Q: What surface does this nanobody cover on its target, a transcription factor zinc-finger domain-containing protein from a Planctomycetota bacterium?

Target, possibly one domain of the protein: MAKPFLIYVKQCPVCGDGLCRVRVCHDLQRGRLTGCILCDECETVWTDPTLKQKFLRGKVEGTPCCPDCGQSLWEPNSHWADIPEVCLLGWYDSVQIVRKENRDQIV

Starting nanobody: QVQLQESGGGLVQPGGSLRLSCAASGSIAGILRMGWYRQPPGKQREWVATIKRDGGKTYADSVKGRFAISRDNAKNTVYLQMNDLKPEDTAVYYCNAESRLFNSWGQGTQVTVSS

Folding the sequences together gives this model.
Amino acid sequence: MAKPFLIYVKQCPVCGDGLCRVRVCHDLQRGRLTGCILCDECETVWTDPTLKQKFLRGKVEGTPCCPDCGQSLWEPNSHWADIPEVCLLGWYDSVQIVRKENRDQIV
Amino acid sequence: QVQLQESGGGLVQPGGSLRLSCAASGSIAGILRMGWYRQPPGKQREWVATIKRDGGKTYADSVKGRFAISRDNAKNTVYLQMNDLKPEDTAVYYCNAESRLFNSWGQGTQVTVSS
Repeated sequence: MAKPFLIYVKQCPVCGDGLCRVRVCHDLQRGRLTGCILCDECETVWTDPTLKQKFLRGKVEGTPCCPDCGQSLWEPNSHWADIPEVCLLGWYDSVQIVRKENRDQIV
Repeated sequence: QVQLQESGGGLVQPGGSLRLSCAASGSIAGILRMGWYRQPPGKQREWVATIKRDGGKTYADSVKGRFAISRDNAKNTVYLQMNDLKPEDTAVYYCNAESRLFNSWGQGTQVTVSS
């Protein structure tokens, strides 16, 4: 499902090309939501929006992994955060929020 | 805005192979990832495989070793090679393209694995 907002901290300080965005991981075993910051280009992972503590073992076979639960930060148990999730994580004041265009085209 | 067109589905016997194609057109420069999802009869759509802009590939556990995703940048086309097909692979397969500003889906192509 499309999310109406792009939510990010800042341009990635590692690669310069990506955005450091809020990524959500749903730990199904513990029934809780956890989050991290993931660059959408180079896939560097940080534990929080300060971008000071990189998760040094955040990849398995080239796949970025959640620092808390160890699951892949790509599907199926992870997604880009929406505004309520950013608020739940306590990171609302740490992010920029930009409204996405609403028009996806399927021919 | 991105248009996606899947092709290559069909009827195949167990153990057989199919190659799906997804041609992308329109505003493709912003695409960060492309991938395949599938919807089995009576079930929710599930993720199958992803190829990232840098060429990195990831797969669902149920298809690892049997399916291979690839991309031809000259044709703006992503492929899913499906080998050793099983009846549980029967589904409508959808192509997806994600960018920061939009998320686009194809119309789907049916894959049926049956004797």

A: It covers strands and loops where acidic side chains mix with leucines, tryptophans and some basic residues. The structures here are modelled, so every effect on binding is a prediction. Numbering runs sequentially along each chain, with no antibody scheme.

Q: The first trial is K52Q, in CDR2. Lys52 packs against the target's Glu43 and forms a salt bridge with it. How does glutamine do?

A: It comes out behind in the prediction, with no reliable pose. Losing the charge pair may be part of the reason.

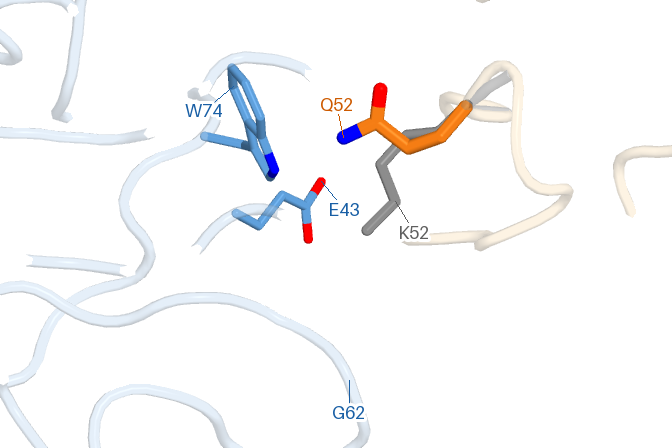
K52Q on the earlier pose, with the old side chain gray, the new one orange, and target residues Glu43, Gly62 and Trp74 blue. Dashes in these pictures mark polar contacts in a single prediction; the discussion ignores those that don't recur across predictions.

Q: And R33L+L101D? In CDR1, Arg33 lies on the target's Trp74 and pairs with Glu75, close to the like-charged Arg23. In CDR3, Leu101 grazes the target's Lys100 and Glu101.

A: The modelled interface deteriorates, and the binder's placement becomes uncertain. Leucine cannot form a salt bridge, though either substitution could be responsible.

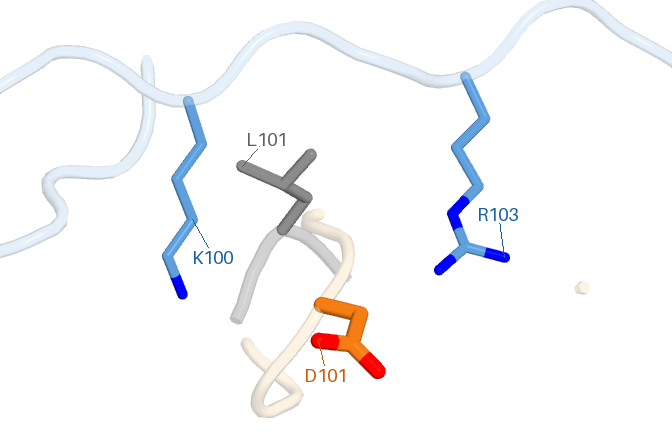
L101D with the target's Lys100 and Arg103.

Q: Next is R100M+N103H, both in CDR3. Arg100 packs on the target's Leu6 and Leu19 and forms salt bridges with Asp40 and Glu41. Asn103 has a backbone hydrogen bond with the target's Asp104.

A: This is a predicted loss, without a dependable pose. Methionine could plausibly suit the leucines but offers the acids no charge. Histidine's share is unknown.

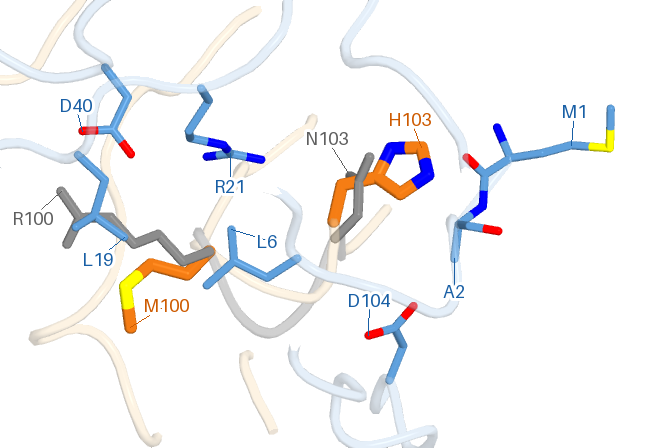
R100M+N103H on the earlier pose, with target residues including Leu6, Leu19, Asp40 and Asp104.

Q: What about E98Y+N103K? CDR3's Glu98 hydrogen-bonds to the target's Trp80, and Asn103 has its backbone link to the target's Asp104.

A: The pair underperforms in silico and finds no settled position. Tyrosine may be too bulky to replace a carboxylate beside Trp80, but the lysine confounds that reading.

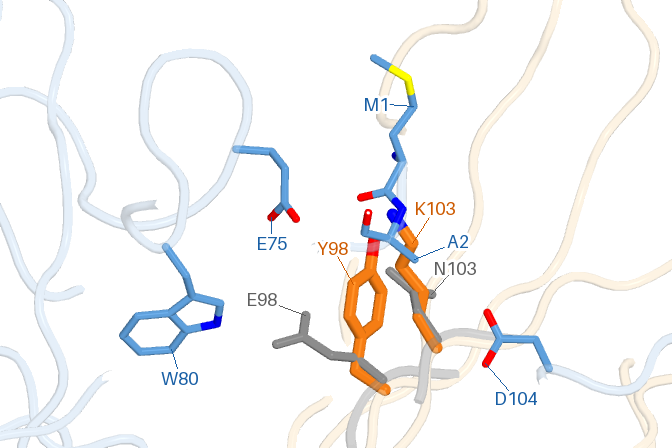
E98Y+N103K on the earlier pose, with target residues including Trp80 and Asp104.

Q: R100Y+S104L replaces the arginine spanning the target's leucines and acids, plus CDR3's Ser104, which has no steady contact. What happens?

A: It falls behind in the prediction, its pose unresolved. An aromatic ring can pack, but probably cannot make up for the salt bridges. Leucine's effect is not isolated.

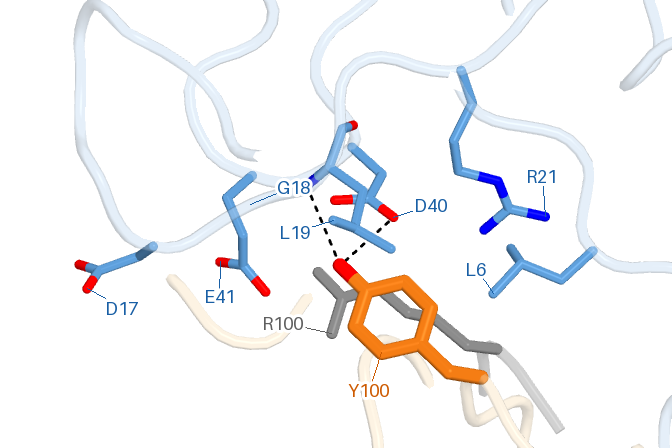
R100Y with target residues including Leu6, Leu19, Asp40 and Glu41.

Q: How does R100V fare alone, against those same leucines and acids?

A: A predicted loss follows, with no trustworthy pose. This isolates the binder's position 100: short, neutral valine presumably lacks both the reach and the charge that arginine supplies.

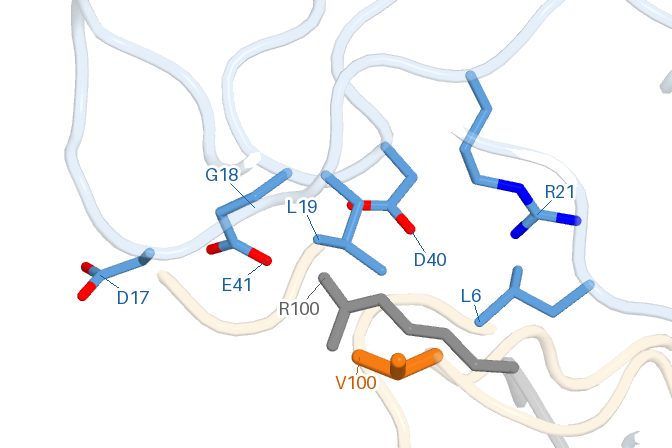
R100V with target residues including Leu6, Leu19, Asp40 and Glu41.

Q: R33V+T50E changes the arginine on the target's Trp74 and Glu75, and CDR2's Thr50, which brushes Glu75. What is the result?

A: The modelled interface deteriorates and no clear pose emerges. Removing a positive charge and adding a negative one near Glu75 could turn attraction into repulsion.

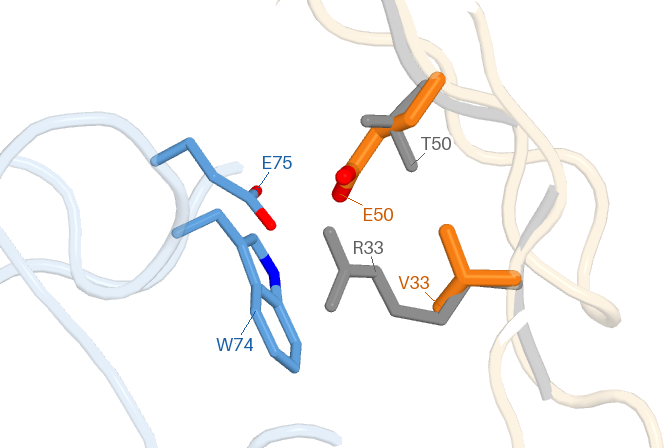
R33V+T50E on the earlier pose, with the target's Trp74 and Glu75.

Q: And K52R+R100S? Lys52 pairs with the target's Glu43, and Arg100 with Asp40 and Glu41.

A: This variant underperforms in silico and cannot be placed reliably. Position 52 keeps its charge, so losing Arg100 is the likelier cause, though that is unproven.

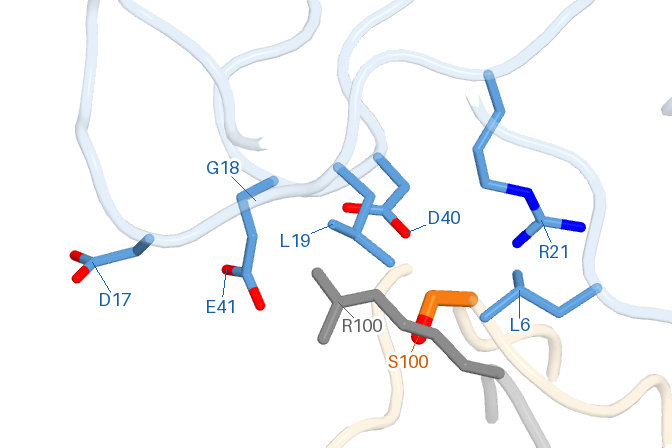
R100S with target residues including Leu19, Asp40 and Glu41.

Q: K52N+D54S replaces the lysine paired with the target's Glu43, and CDR2's Asp54, which makes no lasting contact. How does it compare?

A: It comes out ahead in the prediction and becomes the working design. The pose shifts, Asn52 hydrogen-bonds to Glu43, and Ser54 has no steady partner. Position 52 can therefore do without a charge. A shorter amide may fit better than glutamine, or removing Asp54 may ease repulsion from this acidic surface.

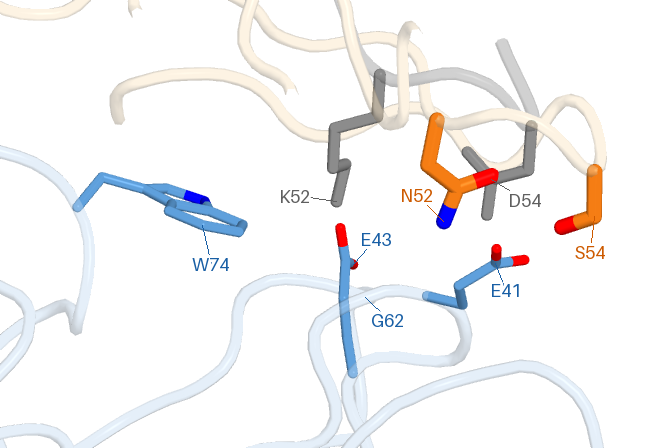
K52N+D54S with the target's Glu41, Glu43, Gly62 and Trp74.

Q: On that design, what does E98R do? Glu98 still hydrogen-bonds to the target's Trp80.

A: It brings a large predicted loss and leaves the pose in doubt. Glutamate can accept a hydrogen bond from tryptophan's ring NH, whereas arginine is a donor and larger, which likely explains the result.

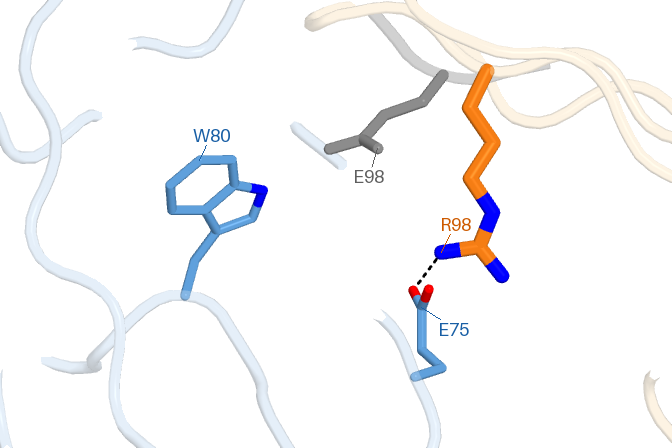
E98R with the target's Glu75 and Trp80.

Q: Next is T50Y+R53Y, in CDR2. Thr50 now has no steady contact, while Arg53 packs and forms a salt bridge with the target's Glu41.

A: The modelled interface deteriorates sharply, with no convincing placement. The lost charge pair, crowding by the rings, or both could be responsible.

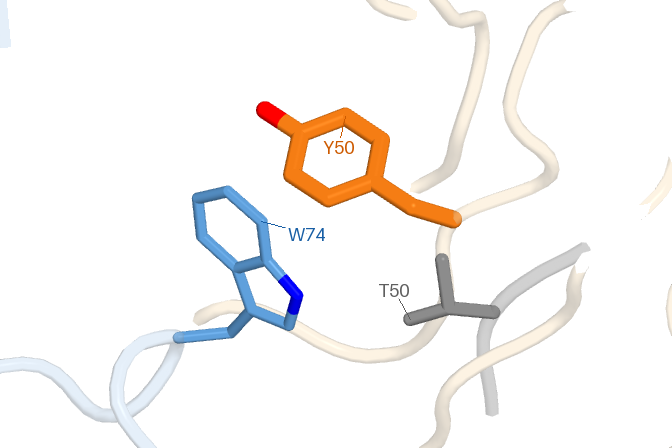
T50Y with the target's Trp74.

Q: What about T58N+E98Y? CDR2's Thr58 lightly touches the target's Thr63 and Trp74, and Glu98 bonds to Trp80.

A: It comes out far behind in the prediction, without a stable pose. Every replacement of Glu98 so far has accompanied a loss, which casts suspicion on the tyrosine without clearing the asparagine.

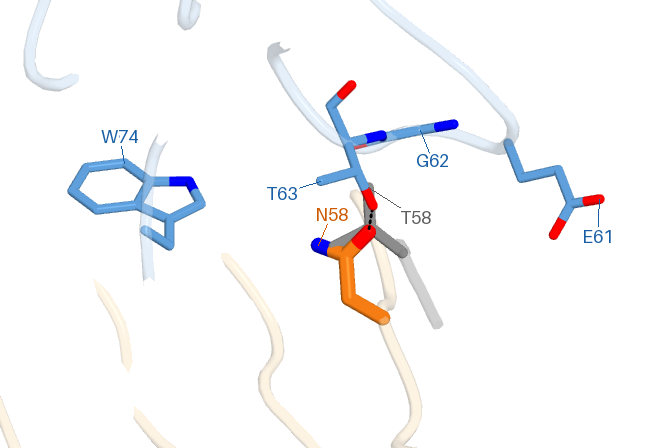
T58N with the target's Glu61, Gly62, Thr63 and Trp74.

Q: And N52Q+R100N? Asn52 hydrogen-bonds to the target's Glu43. Arg100 now packs on Leu6 and Leu19, pairs with Asp40, sits near the like-charged Arg21, and has a backbone hydrogen bond with the target's Lys100.

A: The predicted loss is large and the pose indeterminate. Both substitutions are suspect, since glutamine at 52 and removal of Arg100 each lost ground alone in the starting design.

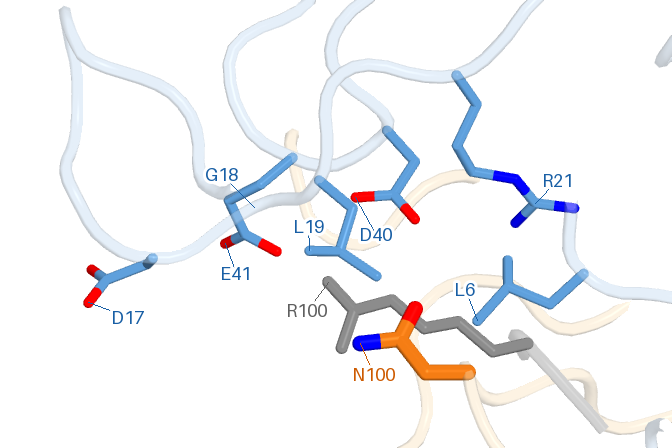
R100N with target residues including Leu6, Leu19, Arg21 and Asp40.

Q: In R33Q+Y59E, Arg33 currently just packs on the target's Trp74, and CDR2's Tyr59 has no regular partner. What follows?

A: It underperforms badly in silico, with no credible pose. Arginine's flat, charged tip may suit the tryptophan ring better than an amide does, or the added acid may be unwelcome.

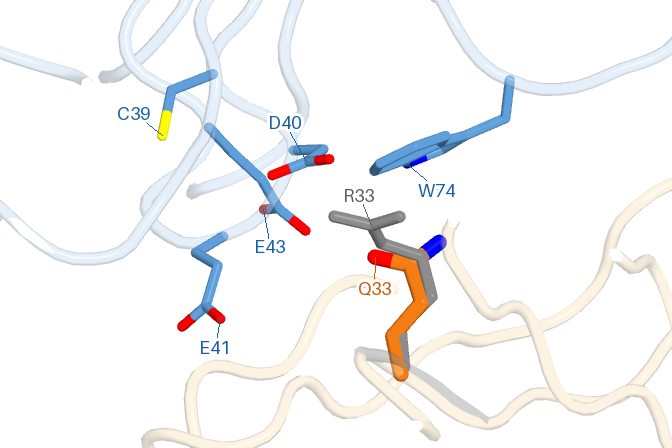
R33Q on the earlier pose, with target residues including Asp40, Glu43 and Trp74.

Q: How about R53K+N103E? Arg53 packs and pairs with the target's Glu41, while the binder's Asn103 no longer has a steady contact.

A: This is a predicted gain, and both substitutions join the working design. Lys53 keeps the salt bridge, and the binder's Glu103 has no consistent partner. The pose shifts, and Arg100 loses its backbone bond with the target's Lys100. These contacts do not explain the gain.

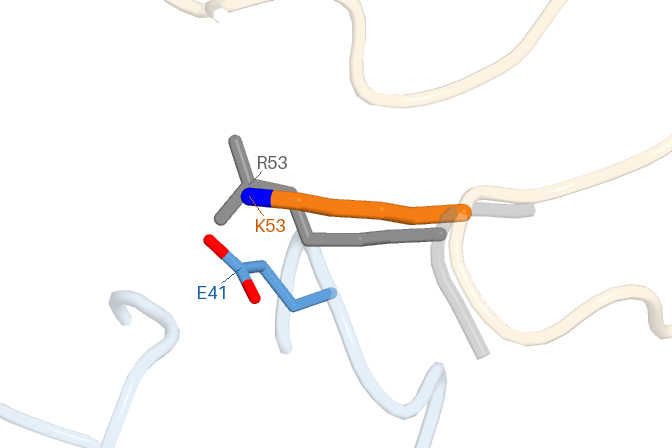
R53K with the target's Glu41.

Q: What does T58S do? Thr58 now packs against the target's Gly62 and Thr63.

A: The modelled interface improves greatly, and the working design takes Ser58. Serine still packs on Thr63. In the binder's framework, Tyr37 gains a hydrogen bond to the backbone of the target's Trp74, and Trp47 gains packing on Thr63 and Trp74. Dropping a methyl group probably lets this face settle closer.

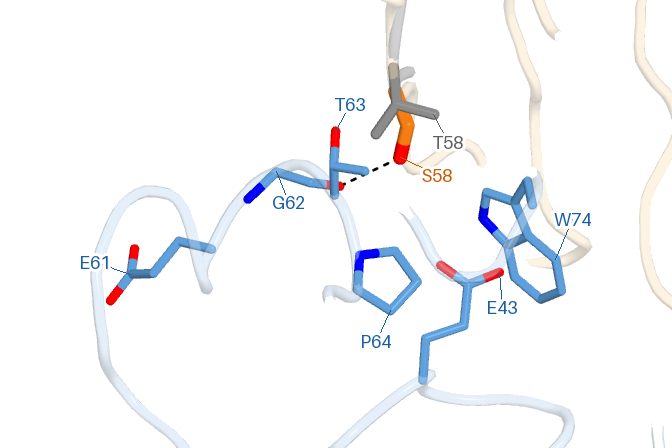
T58S with target residues including Gly62, Thr63, Pro64 and Trp74.

Q: And L32I+R33N, in CDR1? Leu32 packs on the target's Asp40 and Glu41. Arg33 now hydrogen-bonds to Asp40's backbone, pairs with Glu43 and lies on Trp74.

A: It comes out behind in the prediction. Ile32 packs on Asp40 and Trp74, while Asn33 only skims Trp74. As the pose shifts, the binder's Asn52 and Ser54 bond to the backbone of the target's Gly62, and Trp47 reaches Pro76. However, Tyr37 loses its hydrogen bond, and Trp47 leaves Thr63 and Ser72. Asparagine is probably too short, besides being neutral, to replace arginine, though isoleucine may contribute.

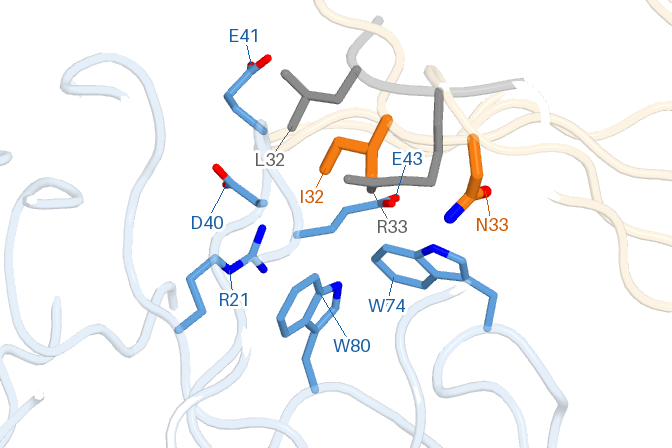
L32I+R33N with target residues including Asp40, Glu41, Glu43 and Trp74.

Q: Which design is best overall?

A: The one carrying K52N+R53K+D54S+T58S+N103E. It far outperforms the start in silico, and its interface is predicted with confidence.

Final nanobody: QVQLQESGGGLVQPGGSLRLSCAASGSIAGILRMGWYRQPPGKQREWVATINKSGGKSYADSVKGRFAISRDNAKNTVYLQMNDLKPEDTAVYYCNAESRLFESWGQGTQVTVSS

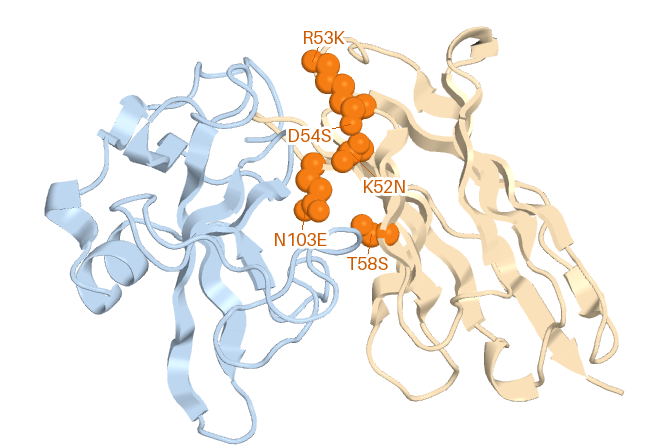
The final complex, target pale blue and binder pale orange, with side chains that differ from the start as orange spheres.

Q: So what does this target want from a binder?

A: The predictions favor long, positive side chains that can also pack. The binder's Arg100 covers the target's Leu6 and Leu19 while pairing with Asp40 and Glu41, and Arg33 links Asp40, Glu43 and Trp74. They also favor an acceptor, Glu98, facing the target's Trp80, and a compact amide, Asn52, facing Glu43.

A small serine at binder position 58 appears to let the aromatic Tyr37 and Trp47 meet the target's loop around Trp74. At the edges, the binder's Leu32 packs on Asp40 and Glu41, Leu101 packs on the target's Lys100 and Arg103, and Asp61 pairs with the target's Lys59.

The predictions argue against replacing Arg100 or Glu98, or putting glutamine at 52. Replacing Arg33 and adding tyrosines at 50 and 53 also look unfavorable, although that evidence comes only from paired substitutions.